Side-chain substitutions in a nanobody directed at a bacterial DUF4364 family protein

Sequence of the target, a DUF4364 family protein: MIIPNKVVSYKESIIFKMLKIISLKSERRISINDLYKKVSKFYDSIDEFIYSLDTLYLLNCIDVDFDKGEVIYANRD

Sequence of the starting nanobody (VHH): QLQLVESGGGLVQAGGSMRLSCAASRNLSYYPVGWHRQAPGKQRELVAKIYFGITSYADSVKGRFTISRDNTKNTVYLQMNSLKVEDTAVYYCAATHVRTGETYWGQGTQVTVSS

Co-folded model of the target and the binder:
Amino acid sequence: MIIPNKVVSYKESIIFKMLKIISLKSERRISINDLYKKVSKFYDSIDEFIYSLDTLYLLNCIDVDFDKGEVIYANRD
Amino acid sequence: QLQLVESGGGLVQAGGSMRLSCAASRNLSYYPVGWHRQAPGKQRELVAKIYFGITSYADSVKGRFTISRDNTKNTVYLQMNSLKVEDTAVYYCAATHVRTGETYWGQGTQVTVSS
Repeated sequence: MIIPNKVVSYKESIIFKMLKIISLKSERRISINDLYKKVSKFYDSIDEFIYSLDTLYLLNCIDVDFDKGEVIYANRD
Repeated sequence: QLQLVESGGGLVQAGGSMRLSCAASRNLSYYPVGWHRQAPGKQRELVAKIYFGITSYADSVKGRFTISRDNTKNTVYLQMNSLKVEDTAVYYCAATHVRTGETYWGQGTQVTVSS
């Protein structure tokens, strides 16, 4: 679990990093590998990315096809 | 409960290559899996980690070691090339449950690099 250390570090916060994953909603479906390539510069480690992805999945903000390794963005219509 | 068994360790000459295997009792698709090593008298250190196709490496092994996985065999590999005497250690694989933080460890496999 990643805990923000101070308010001035918003861009280092997990919330900011989770929003980067959500920002790719227009992709509708993207592989976890391709997602990471697009957002990795905002993360300090692979662990932060993994935590962000799992948290979004638990919050029902995204779906994850674990067998295919793909993120599916909800609310497509 | 997830069980991990390492294999493939042994004695190798410096400059040589070796591949370690970590066989899991169940599918590892959603577990981050890492290889760690512990040399005598040293702290255990993370060497490589894989999550889906995303990999990361300790600086000391970049360019020499490659982590990979075969989900059809529930197995993660560590290909070690250009081995050095300082790579001598017991190598452990570990899988971490991302939600609970619980880490499952294998029993370890000895890698000895002789000059």

The site on the target was mostly helical. Its helices presented the nonpolar and aromatic residues Ile32, Tyr36, Ile46, Phe49, Ile50 and Tyr57, together with Asn33 and the acidic Asp47 and Asp54. Loops contributed Asp44, Ser45, Phe66 and Asp67, and a strand contributed Gly69. Residues are numbered sequentially along each chain, without an antibody numbering scheme.

In CDR1 of the starting binder, Tyr30 lay against target Phe66 and Pro32 against target Ile50. In CDR2, Lys49 formed a salt bridge with target Asp47, Gly53 made a backbone hydrogen bond to target Asn33, and Tyr51, Phe52 and Ile54 covered largely nonpolar surface. In CDR3, Val98 touched target Ile50 and Asp54, while Arg99 paired with that aspartate and rested on target Tyr57.

Each variant was compared with the template, meaning the best design up to that point. All structures and binding effects described here were computed, and would need to be confirmed by experiment.

(1) Substitution of Phe52 to Asn in CDR2 was computed to be strongly unfavorable. The phenyl ring had contacted target Ile32, Phe66 and Gly69, and the variant could not be placed reliably on the target. A small polar amide was probably a poor partner for this nonpolar patch. The starting design remained the template.

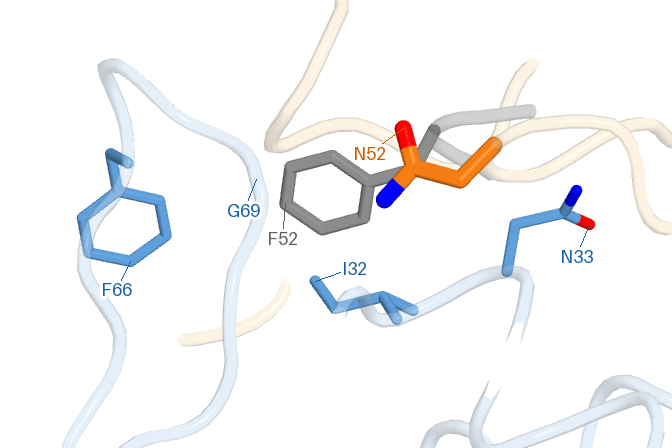
Phe52 to Asn, with the old side chain in gray, the new one in orange, and target Ile32, Asn33, Phe66 and Gly69 in blue. Dashes in these pictures mark polar contacts in a single prediction; the text goes by what most predictions agree on, which may be fewer bonds.

(2) With Tyr30 to Trp in CDR1, predicted binding was reduced. The tyrosine had leaned on target Phe66, but the tryptophan variant gave no dependable binding geometry. The larger indole may have been difficult to accommodate beside the target ring, and Tyr30 was retained.

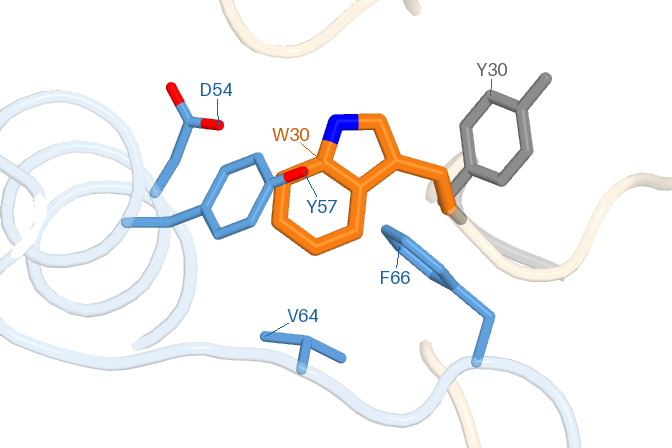
Tyr30 to Trp, shown with target Asp54, Tyr57, Val64 and Phe66.

(3) Arg99 to Val in CDR3 was expected to hurt binding and was not kept. Arginine had offered a positive charge to target Asp54 and a long side chain to target Tyr57. Valine has neither the charge nor the reach, a plausible cause of the loss, although the arrangement of this complex was uncertain.

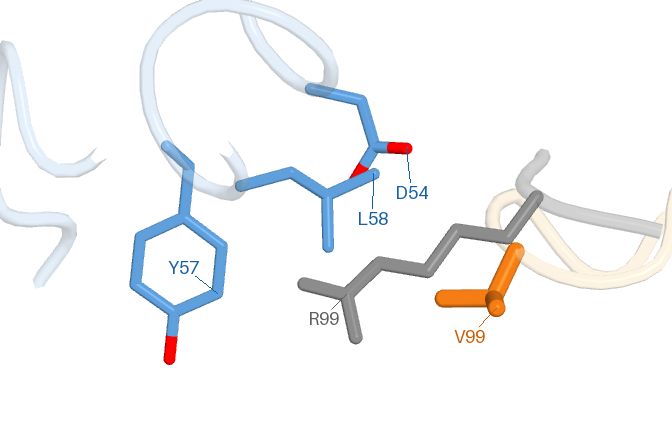
Arg99 to Val, overlaid on the template's pose, with target Asp54, Tyr57 and Leu58.

(4) A variant combining Ser29 to Asn in CDR1 with Gly53 to Glu in CDR2 was predicted to bind much more tightly. Whereas serine had only grazed target Phe66, Asn29 packed against it and hydrogen-bonded to its backbone. Glu53 preserved the backbone hydrogen bond to target Asn33 and added packing and further hydrogen bonding with that residue. Binder Val98 also exchanged its contact with target Asp54 for one with Phe66. Both new side chains appeared to reach polar partners more fully, but their contributions could not be separated. This variant became the template.

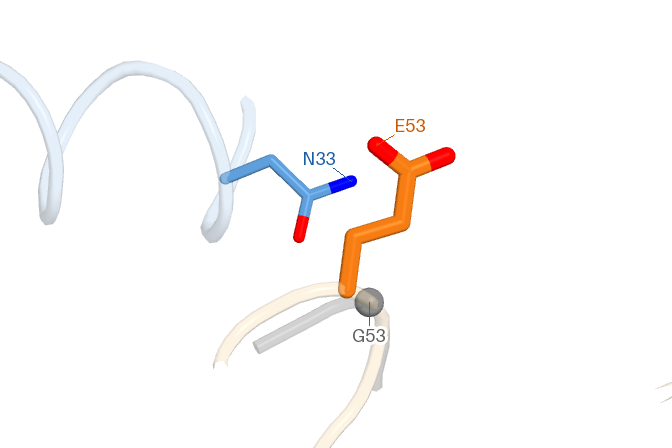
Gly53 to Glu, shown with target Asn33.

(5) Predicted binding was greatly reduced by Ile54 to Tyr in CDR2. Isoleucine had fitted against target Tyr36, Ile46 and Phe49, and no trustworthy complex emerged with tyrosine. This hydrophobic cluster presumably suited a compact, branched side chain better than a long ring ending in a hydroxyl. Ile54 stayed in place.

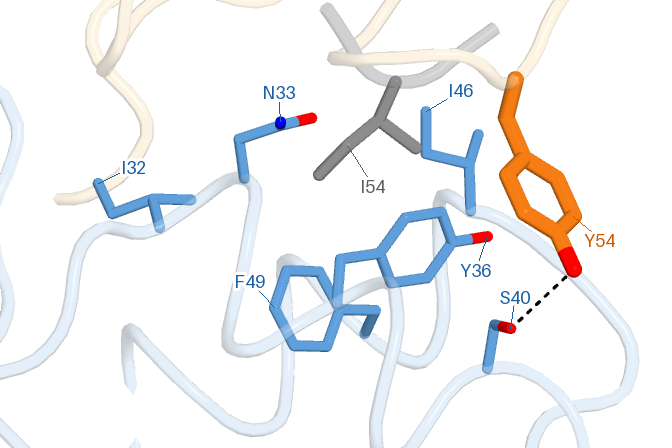
Ile54 to Tyr, among target Ile32, Asn33, Tyr36, Ser40, Ile46 and Phe49.

(6) Together, Pro32 to Gly in CDR1 and Phe52 to Pro in CDR2 were computed to be highly unfavorable, and neither was kept. In the template, Pro32 met target Ile50, and Phe52 met target Ile32 and Gly69. The variant's position on the target was unresolved. Both substitutions removed nonpolar surface and changed the conformations open to the backbone, so either could have been responsible.

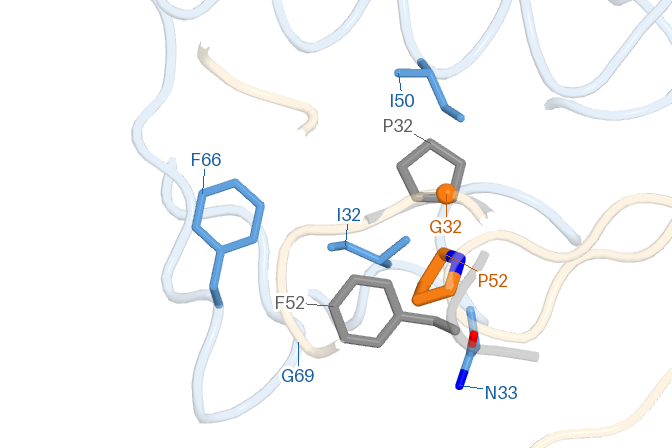
Pro32 to Gly and Phe52 to Pro, overlaid on the template's pose, with target Ile32, Asn33, Ile50, Phe66 and Gly69.

(7) Ser56 to Glu in CDR2 was expected to help binding. Serine had scarcely reached target Ile46, whereas glutamate lay against both Ser45 and Ile46. No salt bridge appeared, which suggested that the benefit came from a longer, flexible side chain spanning the gap to this part of the site. Glu56 joined Asn29 and Glu53 in the template.

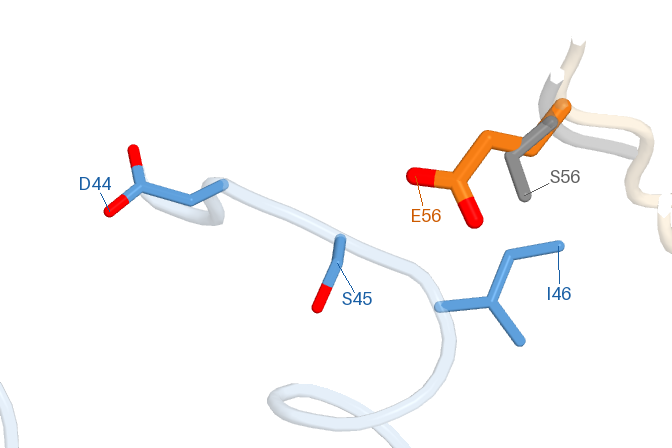
Ser56 to Glu, shown with target Asp44, Ser45 and Ile46.

(8) The variant carrying Tyr30 to Gly in CDR1 and Tyr51 to His in CDR2 was predicted to bind far more weakly. Tyr30 had contacted target Phe66, and Tyr51 had lain across target Ile32 and Ile50. The new contacts could not be assigned with confidence. A smaller, more polar ring may have covered the isoleucines poorly, and glycine may have loosened CDR1, but the pair did not distinguish these possibilities. Both tyrosines were retained.

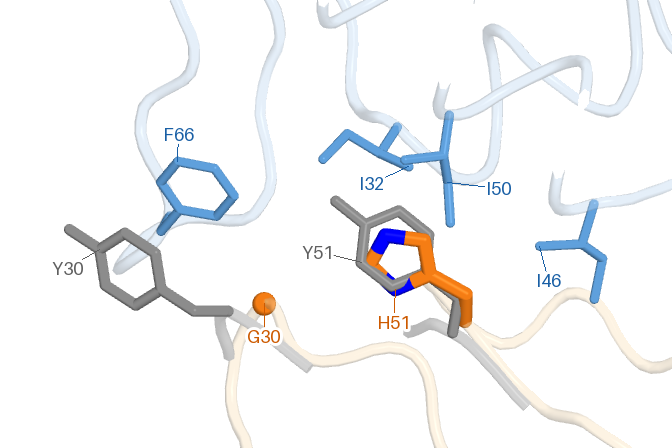
Tyr30 to Gly and Tyr51 to His, overlaid on the template's pose, with target Ile32, Ile46, Ile50 and Phe66.

(9) Glu53 to Gln in CDR2 left predicted binding essentially unchanged. Glutamine maintained the packing and the backbone hydrogen bond with target Asn33, but lacked glutamate's additional hydrogen bond. Neither that bond nor the negative charge therefore seemed to matter much. The template kept Glu53.

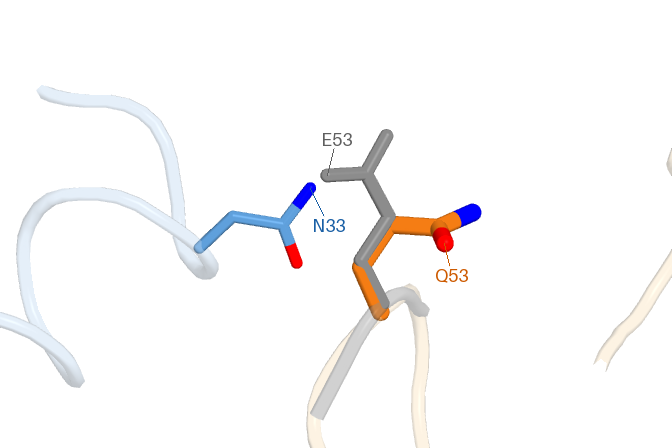
Glu53 to Gln, shown with target Asn33.

(10) Phe52 to His in CDR2, combined with Val98 to Ile in CDR3, was expected to hurt binding severely. His52 still touched target Ile32 but no longer Gly69, while Ile98 reproduced valine's contacts with target Ile50 and Phe66. Binder Tyr51 gained a contact with target Ile46, and binder Glu56 a hydrogen bond to its backbone. Poorer nonpolar coverage at position 52 would agree with variant 1, although a cost from the bulkier Ile98 could not be excluded. The pair was set aside.

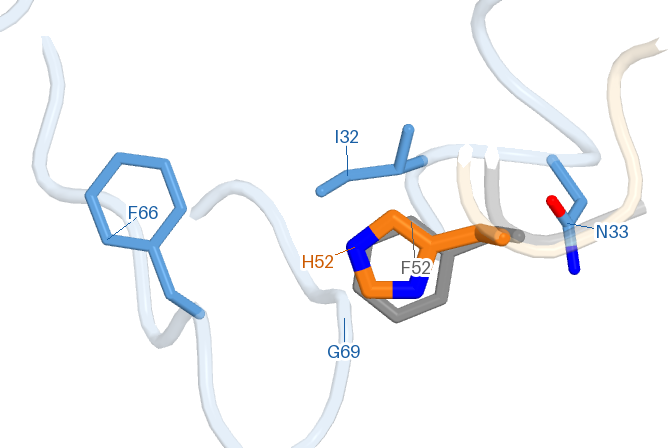
Phe52 to His, shown with target Ile32, Asn33, Phe66 and Gly69.

(11) For Val98 to Lys in CDR3, the computed effect was strongly unfavorable. Lysine formed a salt bridge with target Asp54 and still touched Phe66, but gave up valine's contact with Ile50. Binder Asn29 and Arg99 both lost their packing against target Phe66, while hydrogen bonds appeared between binder Tyr30 and target Asp67 and between binder Glu56 and the backbone of target Ile46. Polar groups must shed water to pair, and the new interactions apparently did not repay the lost packing. Val98 was retained.

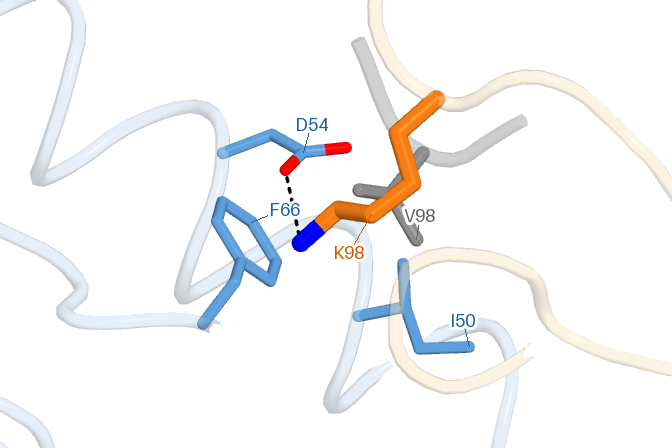
Val98 to Lys, shown with target Ile50, Asp54 and Phe66.

(12) With Glu56 to Tyr in CDR2, predicted binding was sharply reduced. Glutamate had rested on target Ser45 and Ile46, whereas tyrosine made only marginal contact with Ile46. Size alone thus seemed insufficient, perhaps because a rigid ring could not follow the surface as a flexible chain did. Glu56 remained in the template.

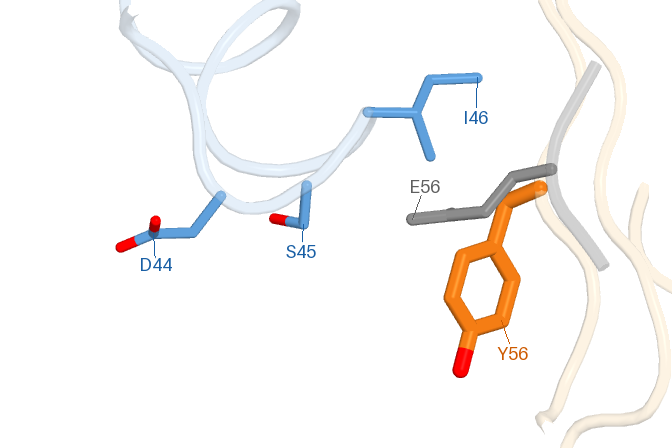
Glu56 to Tyr, shown with target Asp44, Ser45 and Ile46.

(13) Pro32 to Leu in CDR1 gave a variant predicted to bind more tightly. Both residues contacted target Ile50. Elsewhere, binder Glu56 gained a hydrogen bond to the backbone of target Ile46 but came near the like charge of target Asp47, and binder Lys49 lost its contact with Ile46. These mixed changes did not clearly explain the gain, though leucine may have fitted Ile50 more snugly. Leu32 was carried into the template.

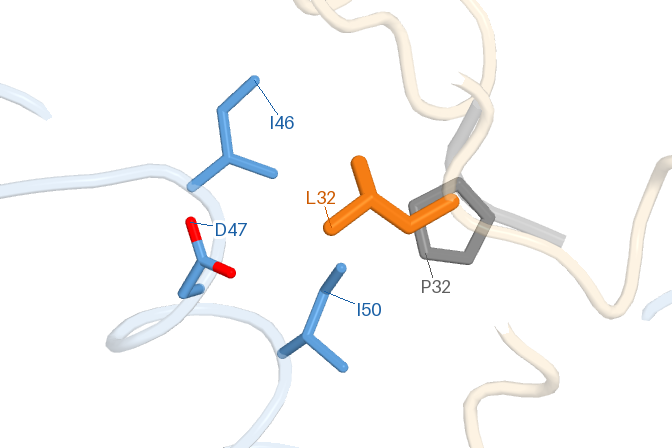
Pro32 to Leu, shown with target Ile46, Asp47 and Ile50.

(14) The CDR2 pair Lys49 to Tyr and Phe52 to Met was computed to be very unfavorable, and no well-defined complex was obtained. Tyrosine could not reproduce the lysine's salt bridge with target Asp47, and methionine lacked the flat ring that had covered target Ile32 and Gly69. Either loss, or both, might have accounted for the result. The template stood.

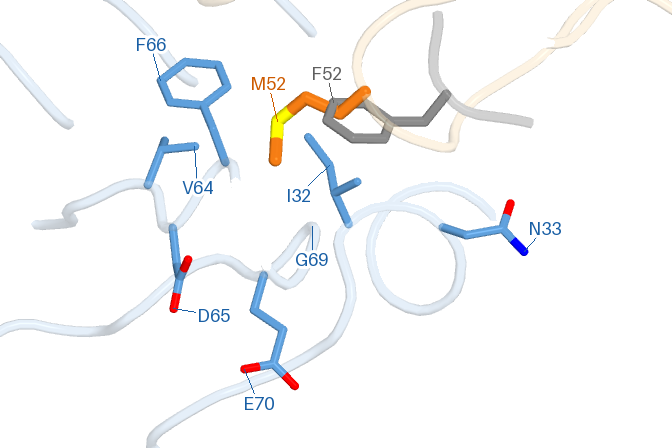
Phe52 to Met, shown with target Ile32, Asn33, Val64, Asp65, Phe66, Gly69 and Glu70.

(15) Predicted binding was about the same after Tyr30 to Ser in CDR1. Serine still touched target Phe66, and binder Phe52 gained a contact with that residue. An aromatic ring therefore appeared dispensable at position 30, consistent with excess bulk having been the difficulty for tryptophan. The template kept Tyr30.

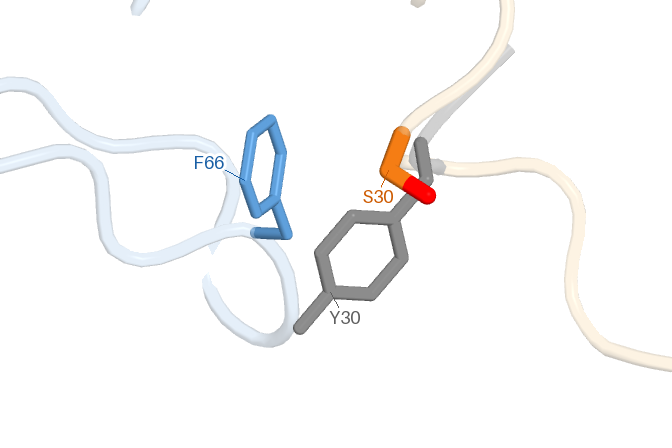
Tyr30 to Ser, shown with target Phe66.

(16) Tyr51 to Val in CDR2 was expected to hurt binding greatly and was not adopted. Valine still contacted target Ile50, but binder Leu32 shifted from Ile50 to target Ile46. Binder Lys49 also met Ile46, and binder Asn29 gained a hydrogen bond to the backbone of target Asp67. The tyrosine ring may have organized the packing around Ile50 in a way that the shorter valine could not.

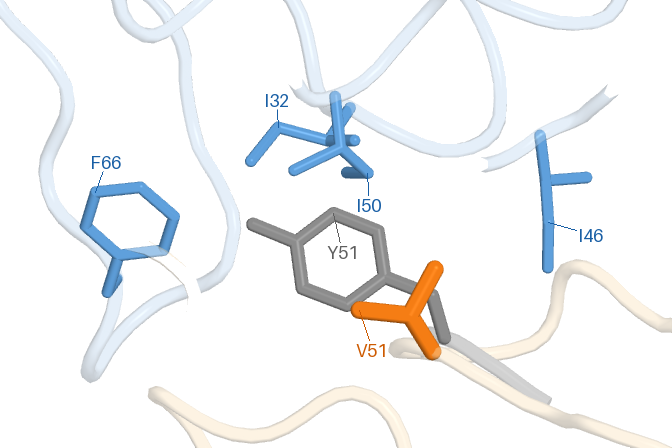
Tyr51 to Val, shown with target Ile32, Ile46, Ile50 and Phe66.

The best design was variant 13, which carried Ser29 to Asn, Pro32 to Leu, Gly53 to Glu and Ser56 to Glu. It was predicted to bind much more tightly than the starting nanobody, and its interface was modelled with confidence.

Its sequence: QLQLVESGGGLVQAGGSMRLSCAASRNLNYYLVGWHRQAPGKQRELVAKIYFEITEYADSVKGRFTISRDNTKNTVYLQMNSLKVEDTAVYYCAATHVRTGETYWGQGTQVTVSS

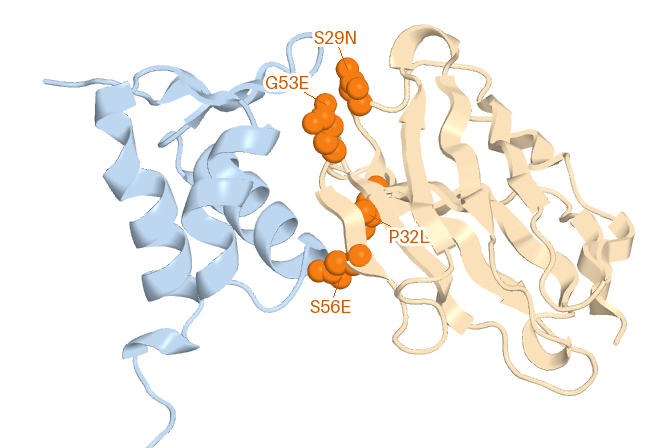
The whole final complex, with the target in pale blue, the binder in pale orange, and side chains that differ from the start as orange spheres.

Overall, the predictions favored a binder that covered the target's nonpolar surface with closely matched side chains, chiefly from CDR2. They preferred Phe52 against target Ile32 and Gly69, and the branched Ile54 against target Tyr36, Ile46 and Phe49. Around target Ile50 they preferred the aromatic Tyr51 with the aliphatic Leu32 and Val98. Arginine was favored over valine at binder position 99, where in the final model it lay against target Tyr57 and Phe66 without its initial salt bridge. Binder Lys49 kept its pairing with target Asp47, although it was never substituted alone.

Around this core, the predictions favored polar side chains long enough to reach the target: Glu56 at target Ser45 and Ile46 and, introduced as a pair, Asn29 at target Phe66 and Glu53 at target Asn33. Glutamine served about as well at binder position 53, as did serine at position 30. The calculations argued against tryptophan at 30, valine at 51, tyrosine at 54 or 56, and lysine at 98 despite its salt bridge. They also disfavored every variant that replaced Phe52, though only asparagine was examined there on its own.